Computed effects of mutations in an antibody Fv against a Variovorax thiol:disulfide interchange protein

The target was a thiol:disulfide interchange protein from Variovorax, possibly one domain of it.

Target sequence: MLPSAFAQRRSDSVEGRFGKLDGMRFEQLPFQDAIKVVHGDGKRQIAVFSDPNCGHCKRVDKDLKALGNVTVHVFLYPVLGEDSSAKARNLWCGGRNRAAAWEAWIEKGAEPTSSAGGCDTSALQRNAALGRRLGIRGTPALVFGDGTFVPGAIPVRWIEQLLATGRS

Starting antibody Fv, heavy chain (HC) and light chain (LC): VH: QVQLVQSGAEVKKPGSSVKVSCKASGGSSFGYIYEVSWVRQAPGQGLEWMGGIVTIFDEVNYAQKFQGRVTITADESTSTAYMELSSLRSEDTAVYYCARLDLTTGSFVWGQGTTVTVSS VL: DIQMTQSPSSVSTSVGDRVTITCRASQDIYFQLAWYQQKPGKAPKLLIYDADTLESGVPSRFSGSGSGTDFTLTISTLQPEDFATYYCQQNYDSLITFGGGTKVDIK

A model of the two together, with the target as the first chain:
């Protein structure tokens, strides 16, 4: 019985349909500027540039949780207006557990609130500069562990296949 | 909005093959990143997935029932997908639909259908 | 393959009635379910995606619910144009599958 991996392919006709990160490897991404969310064993890796008010971003987040066994680096990238910028600041500045705040917002609509005083939001400026460098013109934008760059939301079954080939 | 236009109706004899085309039109194209499925519907029957092509993976998947008889291909330069079904039988008489994945909804937008009649 | 069991296979009903159609997946498909409406001689039309989200232009009398393995399409107040066949479809797995359909007929 032939495995489905032997289905008719013309490898020379479809290479590079999604690009790779230009000028950097996945491991060189500034993960200190991202919210780290771990599902299951966390062994597979993905970075997601995400606006807090983007519906497709919320769907991708739900899909990644459903797939499990993935570490998600959420680079807050507010592009939909001032409310998105405010939520991004509140998520980044809201306390010691950014992953919990992000998940509460995405899953339950729990409005993020900022901690008082002393919060450095320079990570958000760096995320904006990084997104421009990478050519990110909308959200979500996905970067897989092998450096594959996807400039939008894709079906969960596509995400799963890219996670399987892009193992860290 | 993407519109899918399929080739016209076919009358075929048992044992022959049919190749149905599906072209993106209306000022739109498949682009570089797309998924197209082929789904058939025999008279009075439900929807039956035959297979699909996913360009990001250079991959074609076939339903087990059709494995070995169906070939799905695409031509990016003409924004056209194809389904060829060989060794036709009378039970292959059906309407054959192409369906393109809409990334906004994660669900399909359908062509108008192509009637294939297999009779001696 | 993920089996999609849809019930009932048909329902005879009247304008103004509430219609409930169920769809059960043979395994967890999370929220990865769509509902389509098909009228005779026409291609299927998307009603609901992601289990509960209405497609643009679909009347609010249609609603979807459920997750995991059990899903429901509800038409709260049936209109004359709603007599059609309805299909669920899972898109969690690369091998796409449909429910067997539910024909909604005038009583």
């Amino acid at each position: 019985m032939l495995p489905s991996a032997f289905a008719q392919r013309r490898s020379d006709s479809v290479e590079g349909r999604f690009g790779k990160l230009d000028g950097m490897r996945f491991e060189q991404l500034p993960f200190q500027d991202a919210i780290k969310v771990v599902h299951g064993d966390g062994k597979r890796q993905i970075a997601v540039f995400s606006d807090p008010n983007c519906g497709h971003c919320k769907r991708v987040d739900k899909d990644l949780k459903a797939l499990g066994n993935v570490t998600v680096h959420v680079f807050l990238y507010p592009v939909l207006g001032e409310d998105s910028s405010a939520k991004a600041r509140n998520l980044w500045c809201g306390g010691r557990n950014r992953a919990a705040a992000w998940e509460a917002w995405i899953e339950k609509g729990a409005e993020p609130t900022s901690s008082a005083g002393g919060c450095d939001t320079s990570a958000l400026q760096r995320n904006a500069a990084l997104g421009r460098r990478l050519g990110i013109r909308g959200t979500p934008a996905l970067v897989f562990g092998d450096g594959t760059f996807v400039p939008g939301a894709i079906p969960v079954r596509w995400i799963e296949q890219l996670l399987a080939t892009g193992r860290s | 909005q993407v519109q899918l236009v399929q080739s016209g109706a076919e009358v075929k004899k048992p044992g022959s093959s049919v190749k149905v085309s599906c072209k993106a039109s209306g000022g739109s194209s498949f682009g570089y990143i797309y998924e197209v499925s082929w789904v058939r519907q025999a008279p009075g029957q439900g929807l039956e997935w035959m297979g699909g092509i996913v360009t990001i993976f250079d991959e074609v998947n076939y339903a087990q029932k059709f494995q070995g008889r169906v070939t799905i291909t695409a031509d990016e330069s003409t924004s056209t997908a194809y389904m060829e079904l060989s060794s036709l039988r009378s039970e292959d008489t059906a309407v054959y639909y192409c369906a393109r994945l809409d990334l906004t909804t994660g669900s399909f937008v359908w062509g108008q259908g192509t009637t294939v009649t297999v009779s001696s | 393959d993920i089996q999609m069991t849809q019930s009932p296979s048909s329902v005879s009903t009247s304008v103004g009635d509430r219609v409930t159609i169920t769809c059960r997946a043979s395994q967890d498909i999370y929220f990865q379910l769509a509902w389509y409406q098909q009228k005779p001689g026409k291609a299927p039309k998307l009603l609901i995606y992601d289990a509960d989200t209405l497609e643009s232009g679909v009347p609010s009398r249609f609603s979807g619910s459920g997750s995991g393995t059990d899903f429901t399409l509800t038409i709260s107040t049936l209109q004359p144009e709603d007599f059609a066949t309805y299909y669920c479809q899972q898109n969690y797995d690369s091998l796409i599958t449909f429910g067997g359909g539910t024909k909604v007929d005038i009583k």

No structure or outcome here was measured: all were computed, and each effect was inferred by comparing how a structure prediction model scored the interfaces. Residues are numbered sequentially along each chain.

The first design carried LC p.Tyr30Phe + LC p.Ser94Gly. By the model, it was far less likely to bind than the starting design, which remained the current lead. In that lead, LC Tyr30 in CDR-L1 packed against target Ala66, while LC Ser94 in CDR-L3 lay near target Arg157 without firm contact. With both mutations, the model no longer placed the binder confidently. Phe30 lacked only the hydroxyl of Tyr and Gly94 had no side chain, but the contacts did not explain so large a drop, nor which mutation caused it.

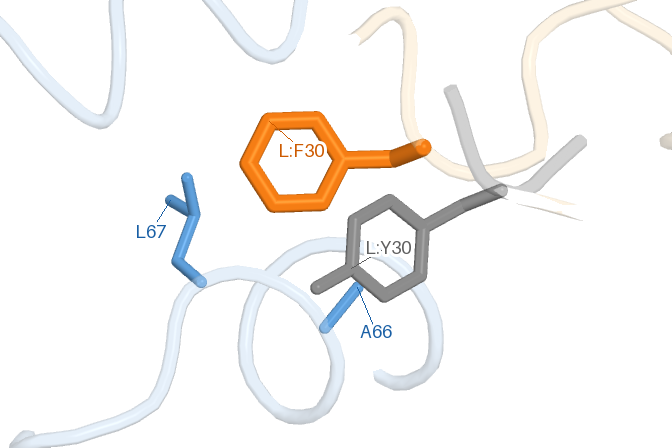
LC p.Tyr30Phe near target Ala66 and Leu67, with the old side chain in gray, the new one in orange and the target's residues in blue. Each close-up shows one of several predicted models, with close polar atoms joined by dashes; the text follows the consensus of the predictions, so the two can differ.

The next design combined HC p.Leu103Lys + HC p.Phe108His, both in CDR-H3. It was far less likely to bind, by the model, and was not kept. HC Leu103 had packed on target Pro155 and Trp158, and HC Phe108 had sat close to target Arg157. No reliable pose was predicted for the double mutant. A plausible reason is that Lys103 brought a positive charge to an apolar contact, though His108 was not tested apart from it.

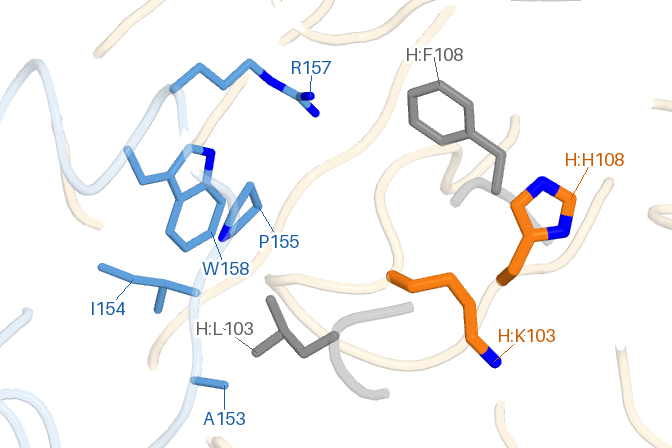
HC p.Leu103Lys and HC p.Phe108His, laid onto the earlier design's pose, with target Ala153, Ile154, Pro155, Arg157 and Trp158.

A four-fold design followed: HC p.Val54Asp + HC p.Asp58Glu + HC p.Leu101Asn + LC p.Tyr49Arg. The model rated it far less likely to bind, and the current lead stood. HC Val54 in CDR-H2 had packed on target Trp158, and HC Leu101 in CDR-H3 on Pro155 and Trp158. The side chain of HC Asp58, also in CDR-H2, had hydrogen-bonded to the backbone of target Arg10 and Ser11 and packed on Arg9. LC Tyr49, a framework residue, had been near target Arg59. The predicted pose was lost, perhaps because Asp54 and Asn101 put polar groups where apolar ones had met Trp158. The separate effects could not be told apart.

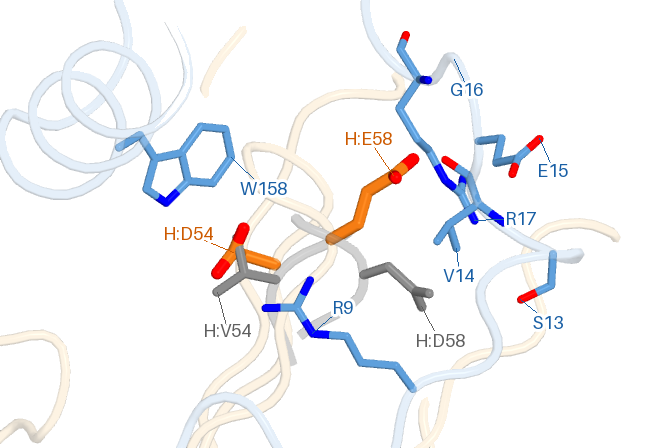
HC p.Val54Asp and HC p.Asp58Glu, laid onto the earlier design's pose, with target Arg9, Ser13, Val14, Glu15, Gly16, Arg17 and Trp158.

HC p.Tyr34Leu + LC p.Asn91Leu came next. This design was more likely to bind, by the model, so both mutations were carried forward in a new current lead. HC Tyr34 in CDR-H1 had only approached target Trp158, whereas Leu34 packed on it. In CDR-L3, residue 91 kept its hydrogen bond to target Arg157, which was made by the binder's backbone and so survived the change of side chain. The pose also shifted: HC Phe30 gained packing on target Phe18, Pro151 and Ile154, while the backbone hydrogen bond from HC Thr104 to Arg59 was lost. The added apolar contact with Trp158 may have helped, but neither mutation was isolated.

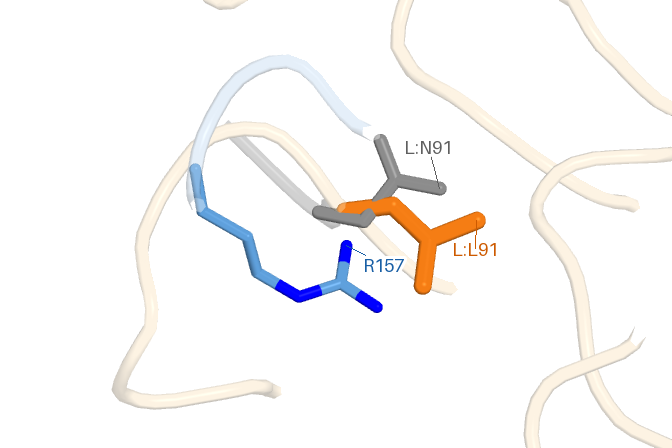
LC p.Asn91Leu with target Arg157.

On this lead, the next design placed HC p.Phe30Leu + HC p.Thr55Asn + HC p.Leu101Phe + LC p.Leu91Trp. It proved far less likely to bind, by the model, and was dropped. HC Phe30 in CDR-H1 had packed on target Phe18, Val150, Pro151 and Ile154; HC Thr55 in CDR-H2 had been near Arg17; HC Leu101 had packed on Pro155 and Trp158; and LC Leu91 had offered its backbone hydrogen bond to Arg157. None of these contacts could be confidently placed afterwards. The larger rings of Phe101 and Trp91 may have been too bulky for their sites, but four simultaneous changes left the cause open.

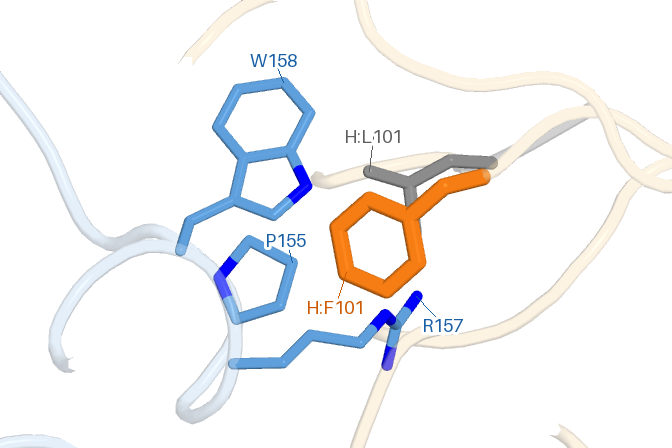
HC p.Leu101Phe, laid onto the earlier design's pose, with target Pro155, Arg157 and Trp158.

HC p.Val54Met + LC p.Gln32Tyr formed the following design. The model made it far less likely to bind, so the lead was unchanged. Yet the direct contacts survived: Met54 still packed on target Trp158, and Tyr32 in CDR-L1 kept the hydrogen bond to Asp63 and the packing on Val156 that Gln32 had made, adding Ala66. The pose shifted, with HC Phe30 losing Phe18, Pro151 and Ile154. In return, the backbones of HC Thr104 and Thr105 hydrogen-bonded to Arg59, and LC Phe31 packed on Ala66. These contacts did not account for the size of the loss.

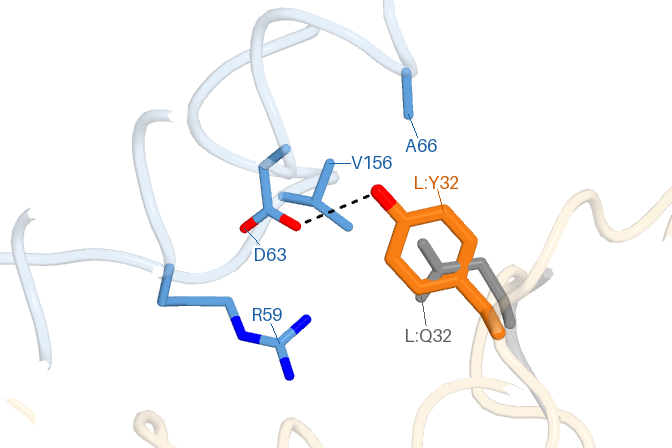
LC p.Gln32Tyr, with the old binder laid onto the new pose, and target Arg59, Asp63, Ala66 and Val156.

HC p.Phe57Trp + LC p.Tyr49Asp was far less likely to bind than the current lead, by the model, and was rejected. HC Phe57 in CDR-H2 had packed on target Val14, Trp158, Gln161 and Leu162, while LC Tyr49 had no steady contact with the target. The combined change left no dependable predicted pose. Trp is larger than Phe and may not have fitted among those four residues, although a contribution from Asp49 could not be excluded.

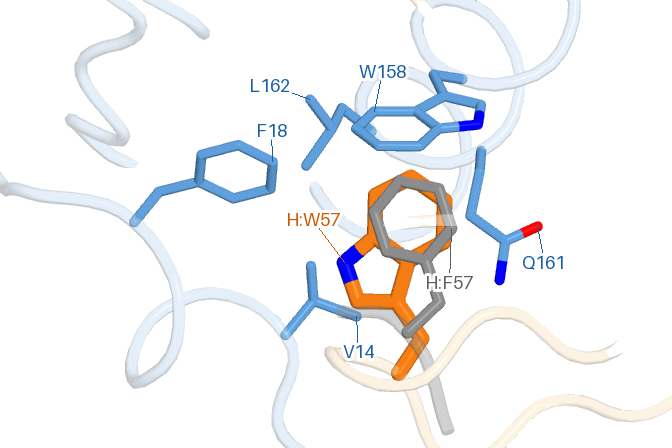
HC p.Phe57Trp, laid onto the earlier design's pose, with target Val14, Phe18, Trp158, Gln161 and Leu162.

The next design joined HC p.Val54Ile + LC p.Tyr49Glu + LC p.Asp50Tyr + LC p.Tyr92Lys. It was more likely to bind, by the model, and all four mutations entered the new current lead. Ile54 kept the packing on target Trp158. Glu49 formed a salt bridge with Arg59, taking over from LC Asp50 in CDR-L2, which had made one before. Tyr50 instead packed on Arg59 and Asp63 and hydrogen-bonded to Asp63. In CDR-L3, Tyr92 had packed on Val156, but Lys92 only came near Val156 and Arg157. LC Tyr30 gained packing on Leu67, and HC Phe30 again lost Phe18, Pro151 and Ile154, so losing those contacts did not by itself rule out a better result. The opposite charges of Glu49 and Arg59 offered a likely reason for the gain, but not a proven one.

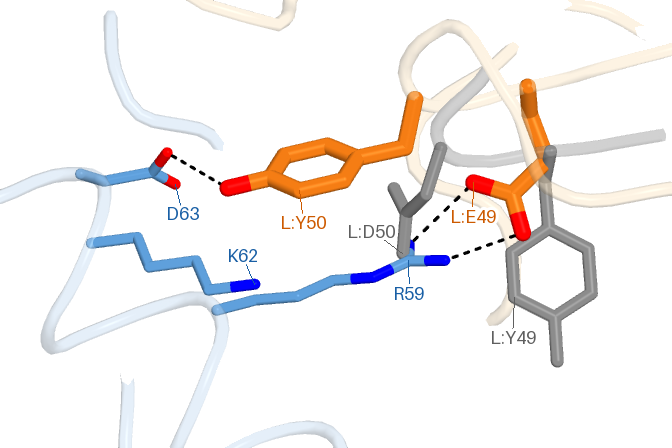
LC p.Tyr49Glu and LC p.Asp50Tyr with target Arg59, Lys62 and Asp63.

LC p.Tyr50Arg + LC p.Ser94Asn was then placed on that lead. By the model, it was less likely to bind, and it was set aside. Arg50 replaced Tyr50's hydrogen bond to target Asp63 with a salt bridge, but it also lay close to Arg59, whose like charge probably opposed it. Asn94 gained hydrogen bonds to Arg157 and Gln161, where Ser94 had only been near Arg157. HC Glu35 also gained packing on Trp158. The new contacts were evidently not enough to offset the loss.

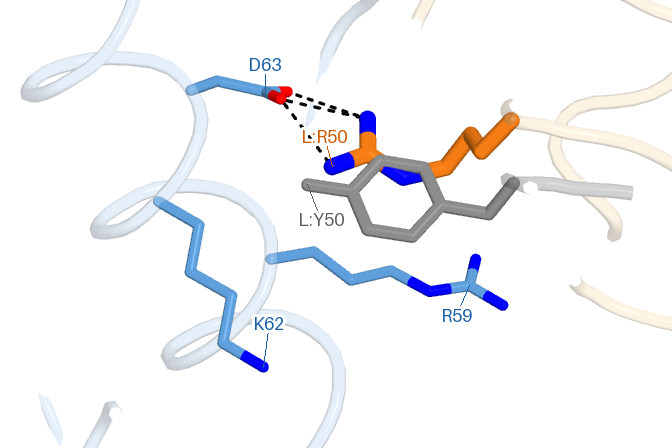
LC p.Tyr50Arg with target Arg59, Lys62 and Asp63.

HC p.Tyr32Gln + HC p.Ile56Arg was far less likely to bind, by the model, and the current lead remained. HC Tyr32 in CDR-H1 had made no steady target contact. HC Ile56 in CDR-H2 had packed on target Arg17, Phe18 and Trp158. No trustworthy pose followed the mutations. Arg56 probably suited this site poorly, since it would have brought a positive charge towards Arg17 in place of an apolar side chain, but Gln32 was changed alongside it.

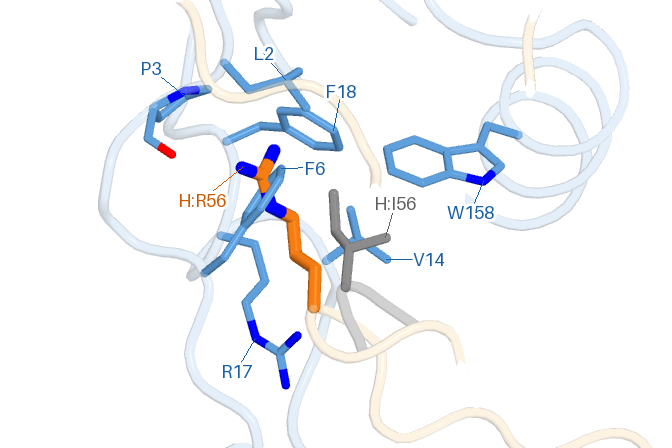
HC p.Ile56Arg, laid onto the earlier design's pose, with target Leu2, Pro3, Phe6, Val14, Arg17, Phe18 and Trp158.

Another design carried HC p.Phe30Tyr + HC p.Ile56Arg + HC p.Phe57Leu + LC p.Tyr50Lys. It, too, was far less likely to bind, by the model, and none of its mutations was retained. HC Phe30 had no steady contact in this lead, but the other three positions did: Ile56 with target Arg17, Phe18 and Trp158; Phe57 with Val14, Trp158, Gln161 and Leu162; and LC Tyr50 with Arg59 and Asp63. The pose became uncertain. Positive charges at 56 and 50, near Arg17 and Arg59, were a reasonable suspect, while the effect of the smaller Leu57 stayed unresolved.

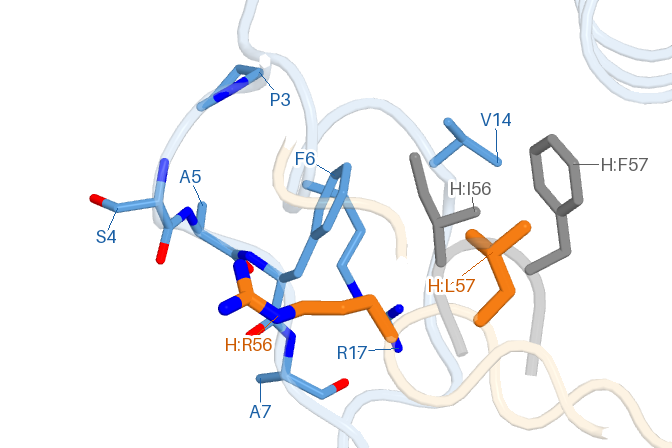
HC p.Ile56Arg and HC p.Phe57Leu, laid onto the earlier design's pose, with target Pro3, Ser4, Ala5, Phe6, Ala7, Val14 and Arg17.

HC p.Ile56Phe + LC p.Tyr50Asp was the next design, again far less likely to bind, by the model, and not carried forward. Phe56 was apolar like Ile but larger, at the site facing target Arg17, Phe18 and Trp158. Asp50 removed the Tyr that had packed on Arg59 and Asp63 and hydrogen-bonded to Asp63. The pose was no longer confidently predicted. Asp had occupied position 50 in earlier leads, so its return alone was not an obvious explanation; crowding by Phe56 was possible but untested.

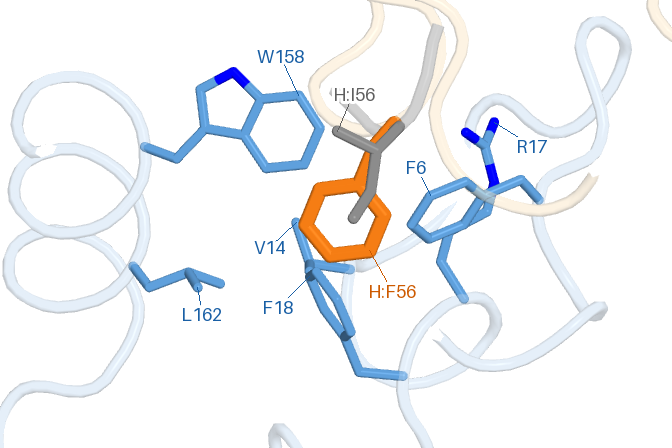
HC p.Ile56Phe, laid onto the earlier design's pose, with target Phe6, Val14, Arg17, Phe18, Trp158 and Leu162.

LC p.Ser94Leu + LC p.Ile96Leu altered two positions in CDR-L3. The design was more likely to bind, by the model, and became the current lead with both mutations. Ser94 had merely neighbored target Arg157, whereas Leu94 packed on Arg157 and Gln161. Ile96 had no steady contact, but Leu96 packed on Arg157. As the pose shifted, HC Leu103 lost its packing on Pro155. The larger apolar surface at 94 probably contributed, though the two changes were not separated.

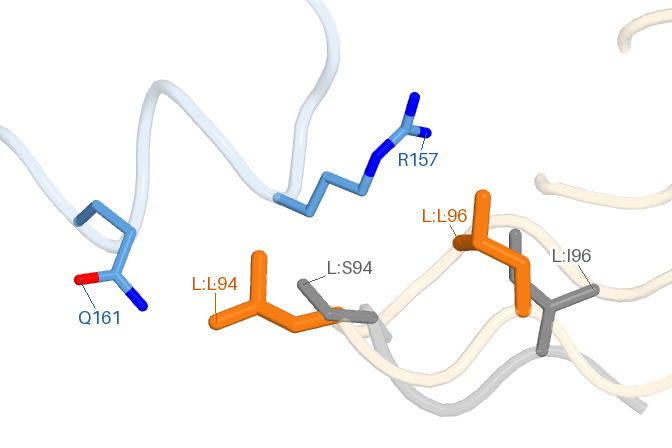
LC p.Ser94Leu and LC p.Ile96Leu with target Arg157 and Gln161.

HC p.Ile54Leu + LC p.Asp93Tyr was less likely to bind than this lead, by the model, and was not adopted. Leu54 still packed on target Trp158, and Tyr93 in CDR-L3 stayed near Arg157, as Asp93 had. The shifted pose even gained a hydrogen bond from the backbone of HC Thr55 to Arg17 and a salt bridge between LC Lys92 and Glu160. Losing the negative charge of Asp93 near Arg157 might have mattered, but the listed contacts did not settle it.

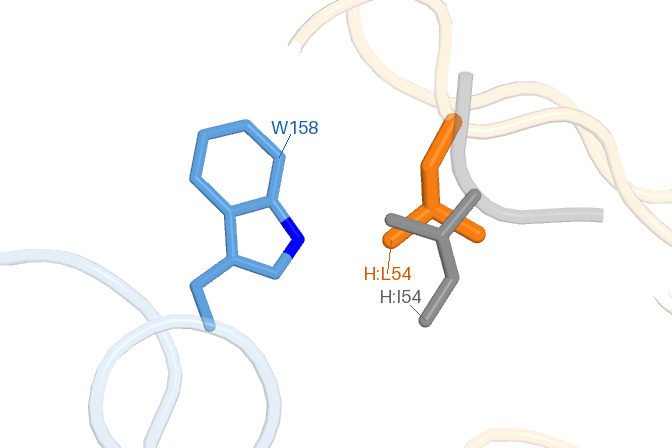
HC p.Ile54Leu with target Trp158.

HC p.Thr104Leu + LC p.Asp93Trp was far less likely to bind, by the model, leaving the lead in place. HC Thr104 in CDR-H3 had been near target His56, and Leu104 had no steady contact. Trp93 remained near Arg157 but, like Tyr93, lacked the negative charge of Asp. HC Ile33 gained packing on Arg17, Phe18 and Trp158 in a shifted pose. The contacts gave no clear reason for so large a decline.

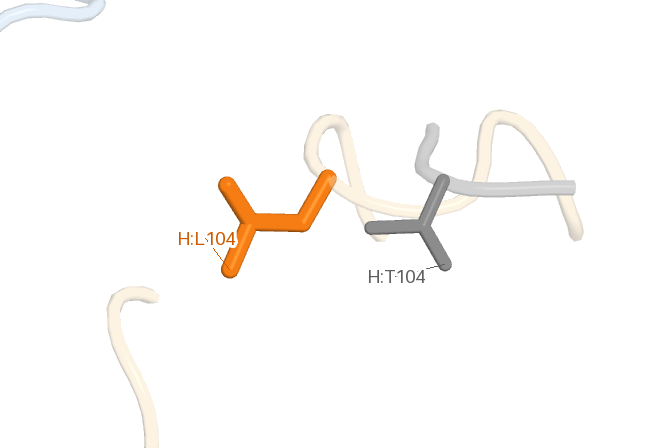
HC p.Thr104Leu, with no target residue close enough to be drawn.

HC p.Leu101Met + LC p.Gln32His was less likely to bind, by the model, and was not kept. Met101 held its packing on target Pro155 but lost Trp158. His32 preserved both the hydrogen bond to Asp63 and the packing on Val156. Elsewhere, LC Thr53 gained a hydrogen bond to Arg59, while LC Tyr30 lost Leu67, Glu49 lost its salt bridge with Arg59 and Tyr50 lost its hydrogen bond to Asp63. The lost charge pairing was a likely part of the decline, whichever mutation prompted it.

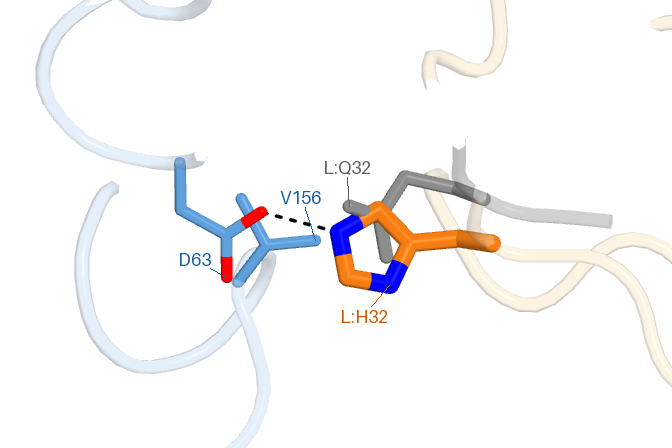
LC p.Gln32His with target Asp63 and Val156.

The best design was therefore the one that added LC p.Ser94Leu + LC p.Ile96Leu to the earlier gains: HC p.Tyr34Leu + HC p.Val54Ile + LC p.Tyr49Glu + LC p.Asp50Tyr + LC p.Asn91Leu + LC p.Tyr92Lys. By the model, it was far more likely to bind than the starting design.

Best design, HC and LC: VH: QVQLVQSGAEVKKPGSSVKVSCKASGGSSFGYILEVSWVRQAPGQGLEWMGGIITIFDEVNYAQKFQGRVTITADESTSTAYMELSSLRSEDTAVYYCARLDLTTGSFVWGQGTTVTVSS VL: DIQMTQSPSSVSTSVGDRVTITCRASQDIYFQLAWYQQKPGKAPKLLIEYADTLESGVPSRFSGSGSGTDFTLTISTLQPEDFATYYCQQLKDLLLTFGGGTKVDIK

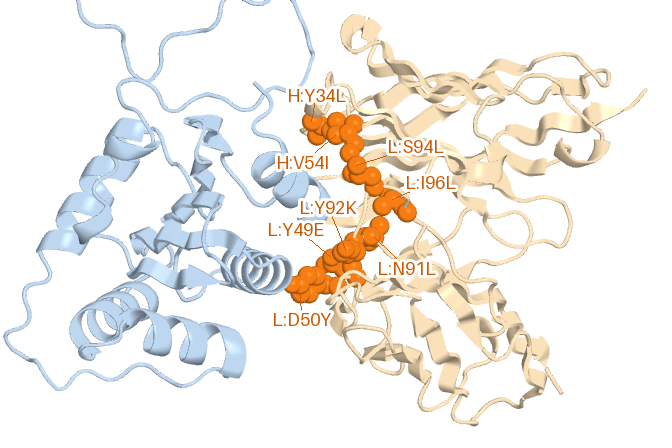
The whole final complex, with the target in pale blue, the binder in pale orange and the side chains that differ from the start as orange spheres.

Taken together, the predictions favored an apolar heavy-chain surface around target Trp158, built from Leu34, Ile54, Ile56, Phe57, Leu101 and Leu103. Close substitutes were not freely exchangeable: designs with Met or Leu at 54, or Met at 101, fared worse even though some packing remained. Polar or charged residues at 54, 56, 101 and 103 were best avoided, as were larger aromatic ones at 56, 57 and 101, although every such change was tested in combination. HC Glu35, which was never varied, paired with Arg157. On the light chain, the predictions favored Glu49 opposite Arg59, Tyr50 beside Arg59 and Asp63, and Gln32 bonded to Asp63. Basic residues at 50 appeared only in designs that fared worse. Leu94 and Leu96 suited the surface of Arg157, the backbone of residue 91 supplied a hydrogen bond to it, and Asp93 was best left alone. Because no mutation was tested singly, these remain preferences of the model, not established rules.